# Side-chain replacements in a minibinder against lumazine synthase

Target, 6,7-dimethyl-8-ribityllumazine synthase from Phnomibacter: MASIGNAALLASVPQLISPVRIAIVKTAWNAAITNKLEAGALRVLAAAGITDVHSYTVPGAVEVPYMVHQLANSANDYADAYIAFACVIKGDTPHFDYVCQSITQGITQLNIMLPSPVIYGVLTVLTDEQAQERIGGKHGHKGEEAAITALQMIAAKRGLEG

Starting binder, 68 residues: QDERVTFRDPIEMMEYILRNAGETDESVLERLANGEMSPQTYEIYLRFAKLNGLTDLESALEEIAARQ

Modelled complex:
């Protein structure tokens, strides 16, 4: 076995020959959760030997597409993939659906517009417990999955040679 | 805050991860021992330890996993 015991997860990540730059955009809102999403992504990238990783914080989910767009249009801040981390927990008002639609539509538009993929690492949940189950519980880790997806999309775009 | 965070090597990345989570190597190993770490996360830590020649961490991870 390669050094990776989860063969389905990391075996599907091709060896990338050229340098890789990743940008993470995460929210300050629900930082306890979004920091754990980021931690999972960074663990995958560290284990893959990818260190050109830049992390940016925005106030909330609604601000994420703006920041990704600004980074993608900056000569010094472009990345081979962007990973968006947010956590939207349903509250007392119908605002939940509006916020979820805003970030989801924004990321969808960016994936059509930008030459680099934008990875949807957004939790849209009813409770904090549901978020915890997806950031290192026995039901998986969405931050780790997001980083693996980012590498797969970079490889798909580059047309694999390895 | 809009502070850009960058890393020069995987060890610096892991130090950042642990610091932000309020964790240490010991707390990571405790989570594994308590059954609070998925097989995927275990393998990621193991690969990280091997890549960076961290033989004490590698041995500790393997010893705890063998008891599972």
């Amino acid at each position: 076995m390669a050094s990776i015991g989860n063969a389905a997860l990391l075996a599907s990540v091709p060896q990338l020959i050229s340098p890789v730059r990743i940008a993470i955009v995460k929210t300050a809102w629900n930082a306890a959760i979004t920091n754990k999403l980021e931690a999972g992504a960074l663990r995958v990238l560290a284990a893959a030997g990818i260190t050109d990783v830049h992390s940016y914080t925005v106030p909330g989910a609604v601000e994420v597409p703006y920041m990704v767009h600004q980074l993608a249009n900056s000569a010094n801040d472009y990345a081979d993939a962007y990973i968006a981390f947010a956590c939207v927990i349903k509250g007392d008002t119908p605002h939940f659906d509006y916020v979820c639609q805003s970030i989801t539509q924004g990321i969808t538009q960016l994936n059509i517009m930008l030459p680099s993929p934008v990875i949807y690492g957004v939790l849209t949940v009813l409770t904090d417990e549901q978020a915890q189950e997806r950031i290192g519980g026995k039901h998986g880790h969405k931050g780790e999955e997001a980083a693996i997806t980012a590498l797969q999309m970079i490889a798909a775009k580059r047309g694999l040679e390895g | 805050q809009d502070e850009r965070v960058t890393f020069r090597d995987p060890i610096e990345m892991m130090e950042y991860i642990l610091r932000n989570a309020g964790e240490t190597d010991e707390s990571v190993l405790e989570r594994l021992a308590n059954g609070e770490m998925s097989p995927q996360t275990y393998e990621i830590y193991l690969r990280f330890a091997k890549l960076n020649g961290l033989t004490d961490l590698e041995s500790a991870l393997e010893e705890i996993a063998a008891r599972q």

The site centers on a target helix bearing A39, L42, R43, V44, A46 and A47, contacted by the binder's first and third helices. The binder's N-terminal loop lies along the target strand V53 to Y56, while its third helix also reaches target E144.

Every structure and binding outcome here is computed rather than measured. The starting binder is the initial lead.

## Trial 1: I44H

Binder I44 rests against target R43, V44 and E144. The I44H variant is predicted to be a much weaker binder than the current lead. It has no reliable docked position, suggesting that a polar ring suits this spot poorly compared with a branched hydrocarbon.

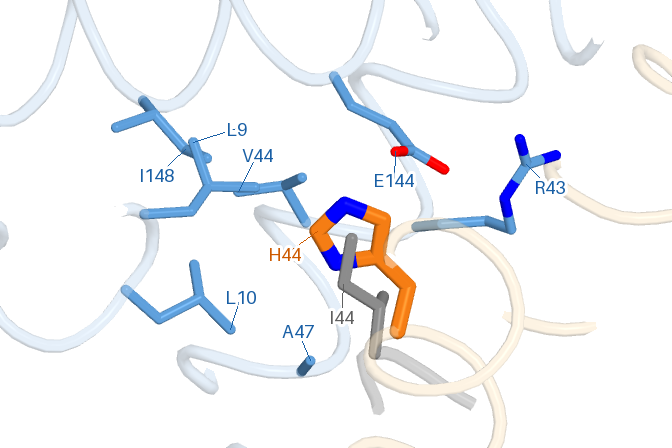
I44H overlaid on the earlier pose near target R43, V44 and E144, with the old side chain gray, the new one orange and target residues blue. Here and below, any dashes link polar atoms that lie close in one sampled model; the text goes by what most predictions agree on, which may be fewer bonds.

## Trial 2: T6L and Y45E

Binder T6 touches target H54, and Y45 lies against target R43. With both replacements, predicted affinity falls. L6 keeps the H54 contact. E45 forms a salt bridge with R43 but sits near the negative charge of target E144, which loses its hydrogen bond to binder Q40. Repulsion may outweigh the new bridge, though T6L could contribute.

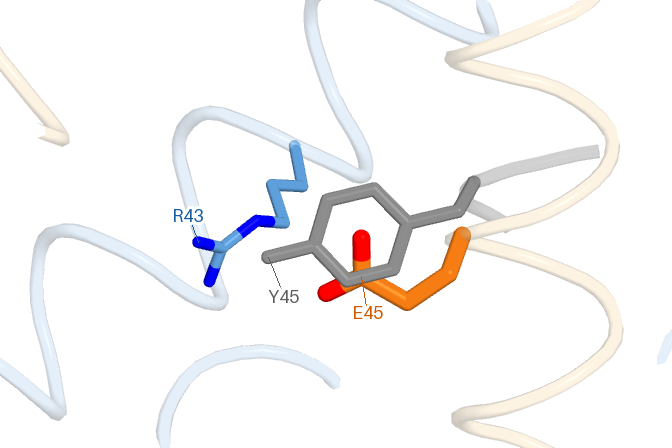
Y45E beside target R43.

## Trial 3: I17R and Q40N

Binder I17 contacts target A39, L42 and R43. Binder Q40 touches target N6 and L9 and hydrogen-bonds to E144. The change seems to hurt modelled binding badly, leaving no dependable pose. Arginine would put positive charge near R43, and the shorter asparagine might not reach E144; either could be responsible.

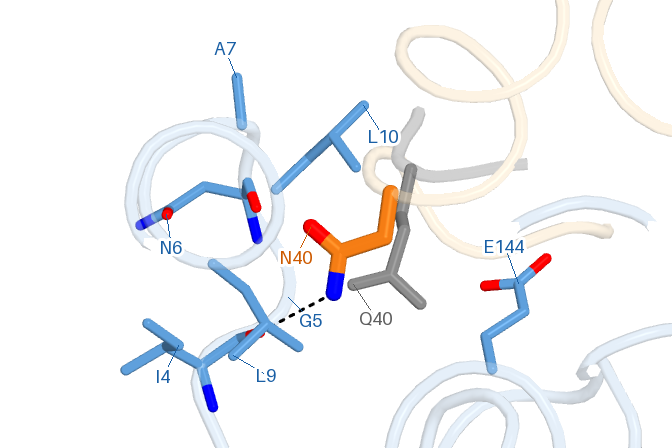
Q40N near target N6, L9 and E144.

## Trial 4: E3Q and I17M

Binder E3 grazes target S55, while I17 sits against target A39, L42 and R43. The computed verdict on this pair is beneficial, and it becomes the current lead. Q3 brushes S55, Y56 and T57, M17 keeps the isoleucine's partners, and binder M13 gains target V53. Flexible methionine may settle better on the helix, but removing the charge at position 3 could also matter.

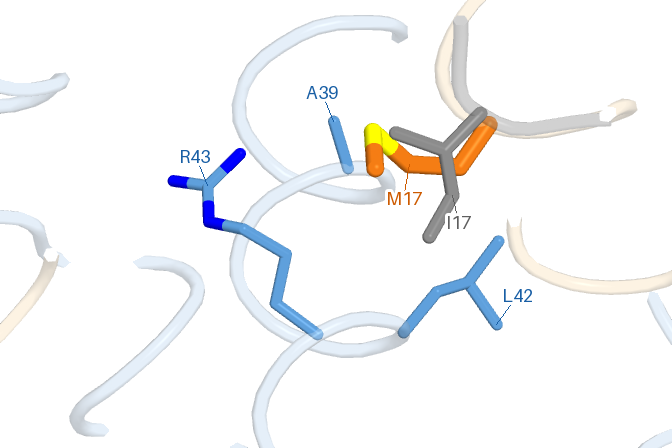
I17M with target A39, L42 and R43.

## Trial 5: M13Q and Q40S

Binder M13 covers target L42, L45, A46 and V53, while Q40 touches target L9 and hydrogen-bonds to E144. The predicted interaction suffers greatly. Q13 retains only L42, hydrogen-bonding to its backbone, and S40 trades E144 for backbone hydrogen bonds to target S3 and A7. These new bonds probably cannot repay the lost hydrophobic coverage and E144 link.

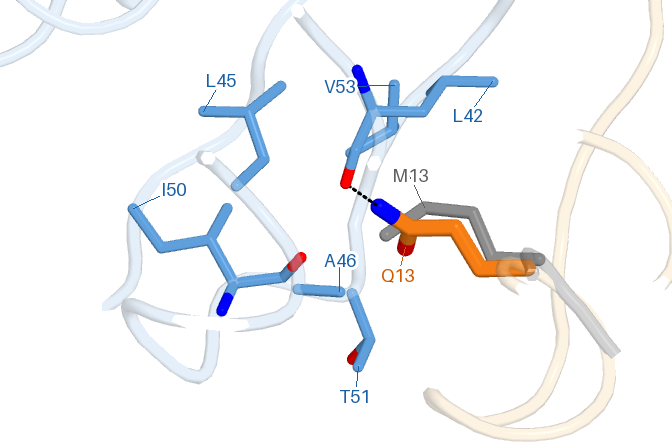
M13Q among target L42, L45, A46 and V53.

## Trial 6: Y42R and F48L

Binder Y42 has no stable target contact, whereas F48 lies across target A46 and A47. The pair weakens predicted binding. R42 likewise finds no steady partner, and L48 reaches only A46. Small alanines leave a shallow surface that a ring may cover better, although an indirect effect of Y42R remains possible.

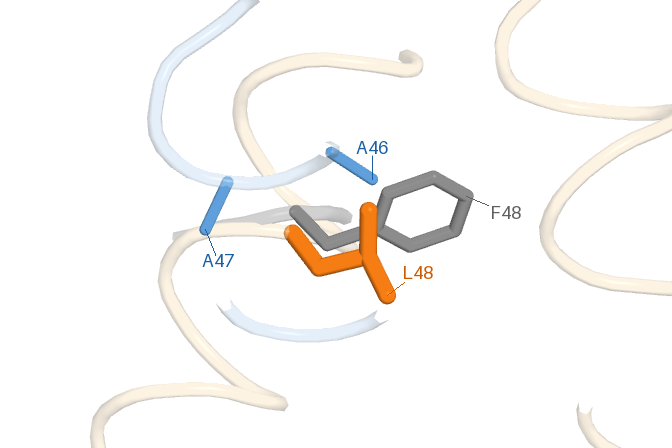
F48L beside target A46 and A47.

## Trial 7: V5A and I44L

Binder V5 makes a backbone hydrogen bond with target S55, and I44 meets target R43, V44 and E144. This variant is expected to bind far more weakly than the current lead, and its placement is uncertain. Alanine keeps the backbone groups but favors extended structure less than valine, while leucine moves the branch point at position 44. Either shape change could explain the loss.

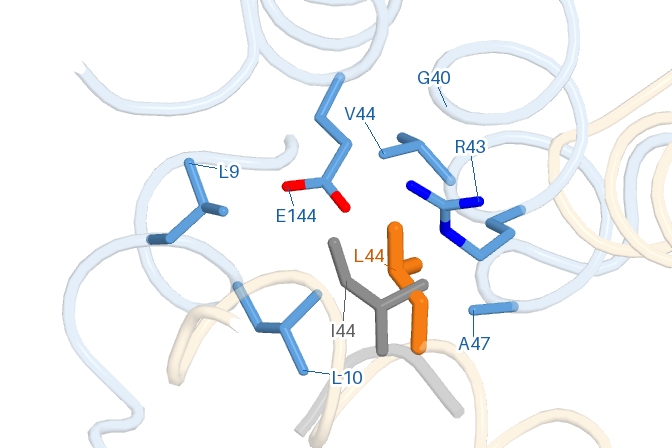
I44L overlaid on the earlier pose near target R43, V44 and E144.

## Trial 8: M14L and E43Q

Binder M14 touches target R43 and A46, and binder E43 touches target L10. With these replacements, computed affinity drops sharply. L14 has no persistent contact, and Q43 shifts to target N6. Binder R47 and L51 gain target A47, but F48 loses it, and M13 loses target L45 and V53. This rearrangement may be the cost, with neither replacement singled out.

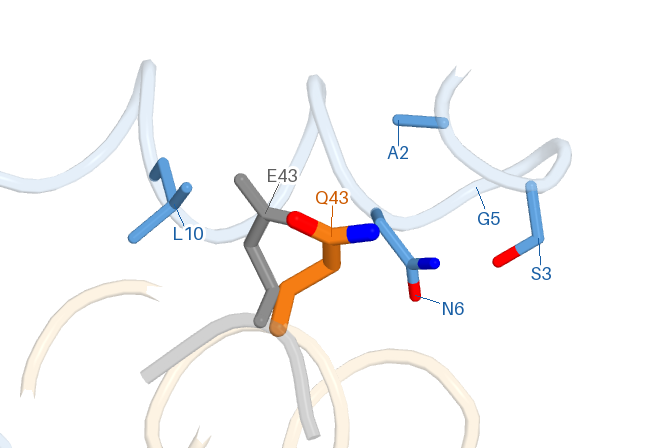
E43Q near target N6 and L10.

## Trial 9: P10S

Binder P10, at the beginning of the first helix, rests on target T51. The change seems to hurt predicted binding severely. S10 only skims target A46 and T51. New contacts appear at target N35, K36 and R43, but binder M13 loses L45 and V53, and Q40 loses its E144 hydrogen bond. In this background, the rigid proline may help seat the helix.

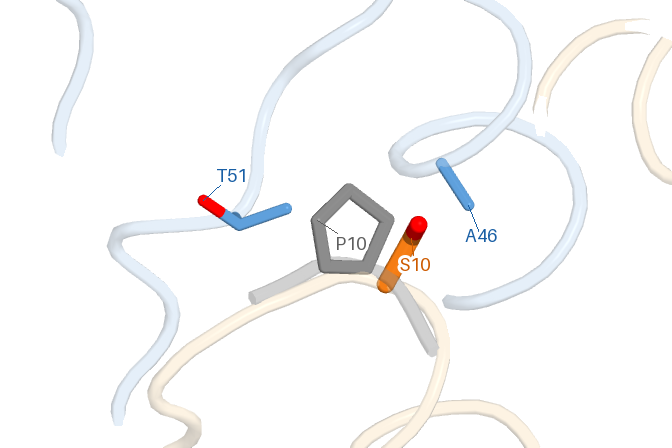
P10S beside target A46 and T51.

## Trial 10: N20L

Binder N20 touches target N35. The computed verdict on N20L is strongly beneficial, making it the current lead. L20 spans target N35, E38 and A39, while binder Y16 loses its contact and hydrogen bond with E38. Leucine probably buries A39 and the nonpolar stem of E38 well enough to outweigh that bond.

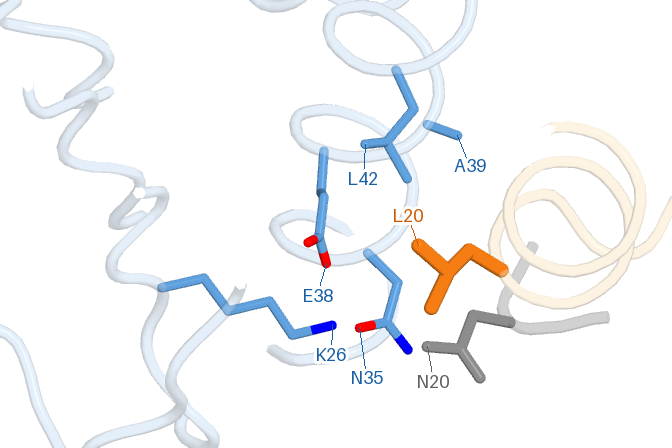
N20L with target N35, E38 and A39.

## Trial 11: F7L and Y16L

Binder F7 contacts target L42 and V53, and Y16 also leans on L42. The modelled interaction suffers heavily, with no trustworthy bound arrangement. Both replacements stay hydrophobic, so ring size or shape likely matters around L42, at one position or both.

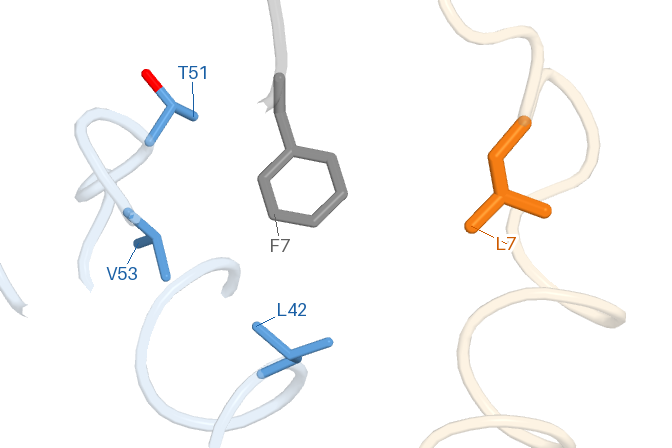
F7L overlaid on the earlier pose near target L42, T51 and V53.

## Trial 12: P10S

In the current lead, now carrying L20, binder P10 still rests on target T51. P10S greatly weakens predicted binding. Serine makes only glancing contact with T51, and binder R47 loses target L10. The M13 losses of trial 9 do not recur, so they cannot be the whole explanation.

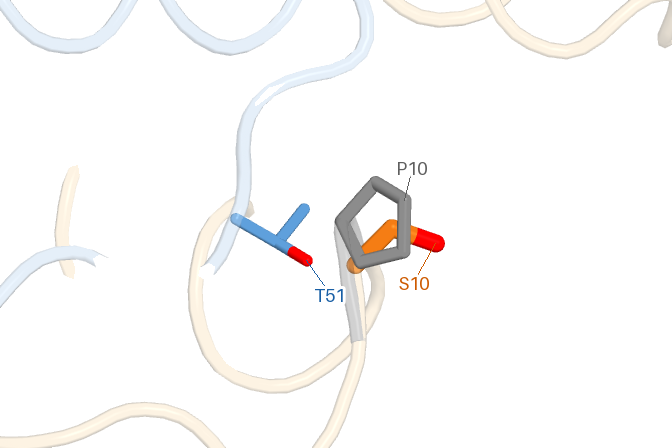
P10S beside target T51.

## Trial 13: Q40Y

Binder Q40 hydrogen-bonds to target E144. The Q40Y variant is predicted to be weaker than the current lead. Y40 lies against target N6, A7 and L10 instead, and this added surface apparently does not make up for the lost bond. That fits the declines of the variants containing Q40N and Q40S.

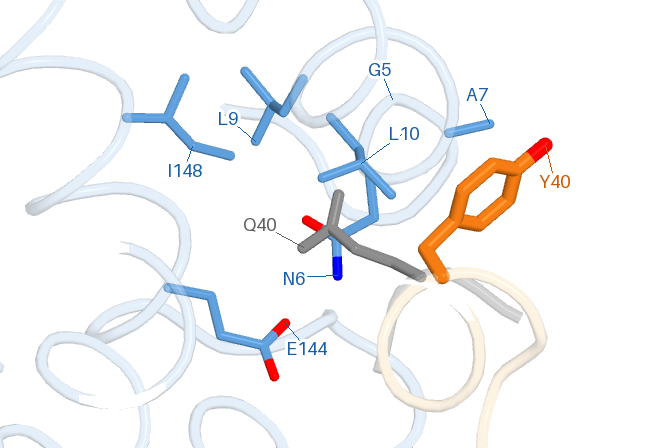
Q40Y near target N6, A7, L10 and E144.

## Trial 14: P10S and M14Y

Binder P10 touches target T51, and M14 touches target A46. With both replaced, predicted affinity rises, and the variant becomes the current lead. S10 hardly meets T51, and Y14 has no steady target contact. Binder R47 again loses target L10, but Y45 gains a hydrogen bond to target R43.

Because P10S alone does badly on the same lead, M14Y makes the difference alongside serine, though it is untested alone. Tyrosine may adjust the binder's internal packing; its own contacts do not explain the gain.

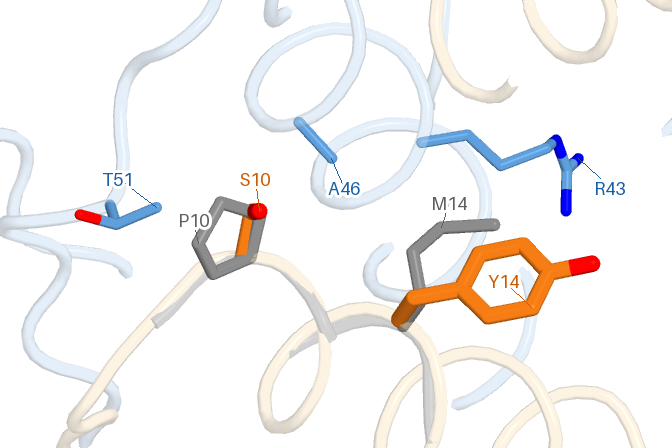
P10S and M14Y near target R43, A46 and T51.

## Trial 15: Q3L and F48Y

Binder Q3 brushes target S55, Y56 and T57, and F48 covers target A46 and A47. The change seems to do essentially nothing to predicted binding, so the current lead stays. Both new residues keep their predecessors' contacts, and binder R47 regains target L10. Tyrosine plausibly supplies the same flat face as phenylalanine.

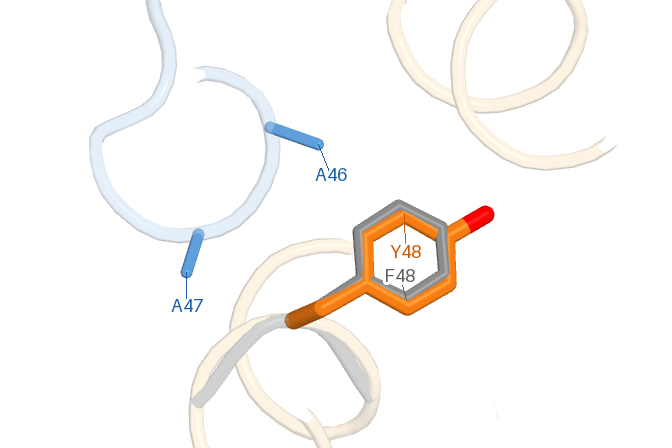
F48Y beside target A46 and A47.

## Trial 16: D9E and F48W

Binder D9 lightly touches target T51, while F48 sits over target A46 and A47. The computed verdict is strongly detrimental, and no convincing pose emerges. Tryptophan may be too bulky here, or lengthening D9 may disturb the start of the first helix.

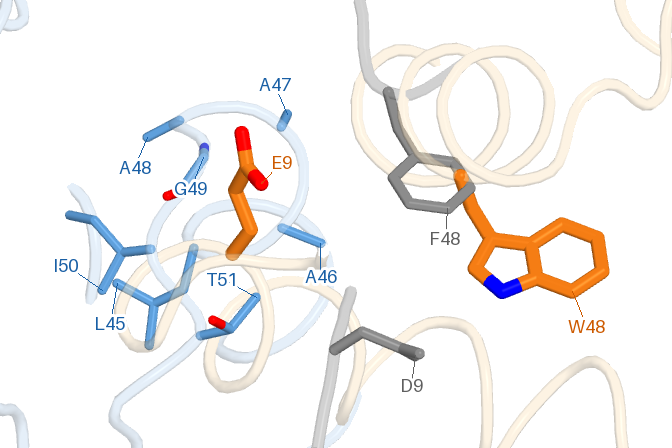
F48W and D9E overlaid on the earlier pose near target A46, A47 and T51.

## Final design

The best design comes from trial 14 and carries E3Q, P10S, M14Y, I17M and N20L. It has a confidently modelled interface and is predicted to bind far better than the starting binder.

Final sequence: QDQRVTFRDSIEMYEYMLRLAGETDESVLERLANGEMSPQTYEIYLRFAKLNGLTDLESALEEIAARQ

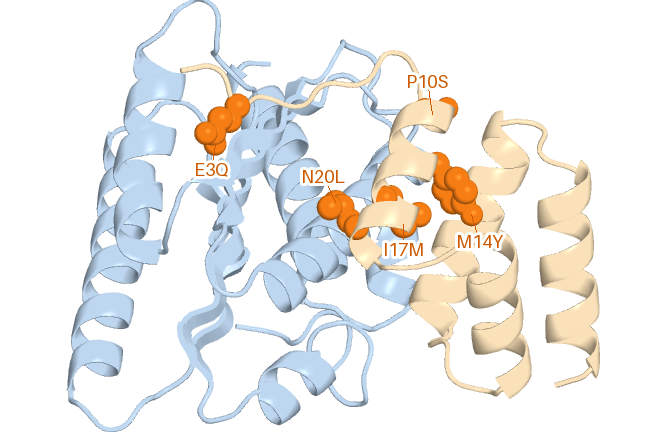
The final complex, with the target pale blue, the binder pale orange and side chains that differ from the start as orange spheres.

## What this target wants

The predictions favor hydrophobic coverage of the target helix around L42. Binder M13 and M17 supply flexible nonpolar chains, F7 and Y16 supply rings, and L20 extends the patch over target E38 and A39. On the third helix, they favor isoleucine at 44, against target R43 and V44, and phenylalanine or tyrosine at 48, over target A46 and A47.

Polar links frame this patch. Binder Q40 and T41 hydrogen-bond to target E144, and Y45 to target R43. In the binder's loop, R4 forms a salt bridge with target D77, and the V5 backbone pairs with target S55.

The predictions disfavor histidine at 44, tyrosine at 40 and serine at 10 without Y14. Evidence from paired replacements also cautions against polar or charged residues at 13 and 17, an acid at 45 near target E144, shorter side chains at 40, exchanging the contacting rings or I44 for leucine, and tryptophan at 48.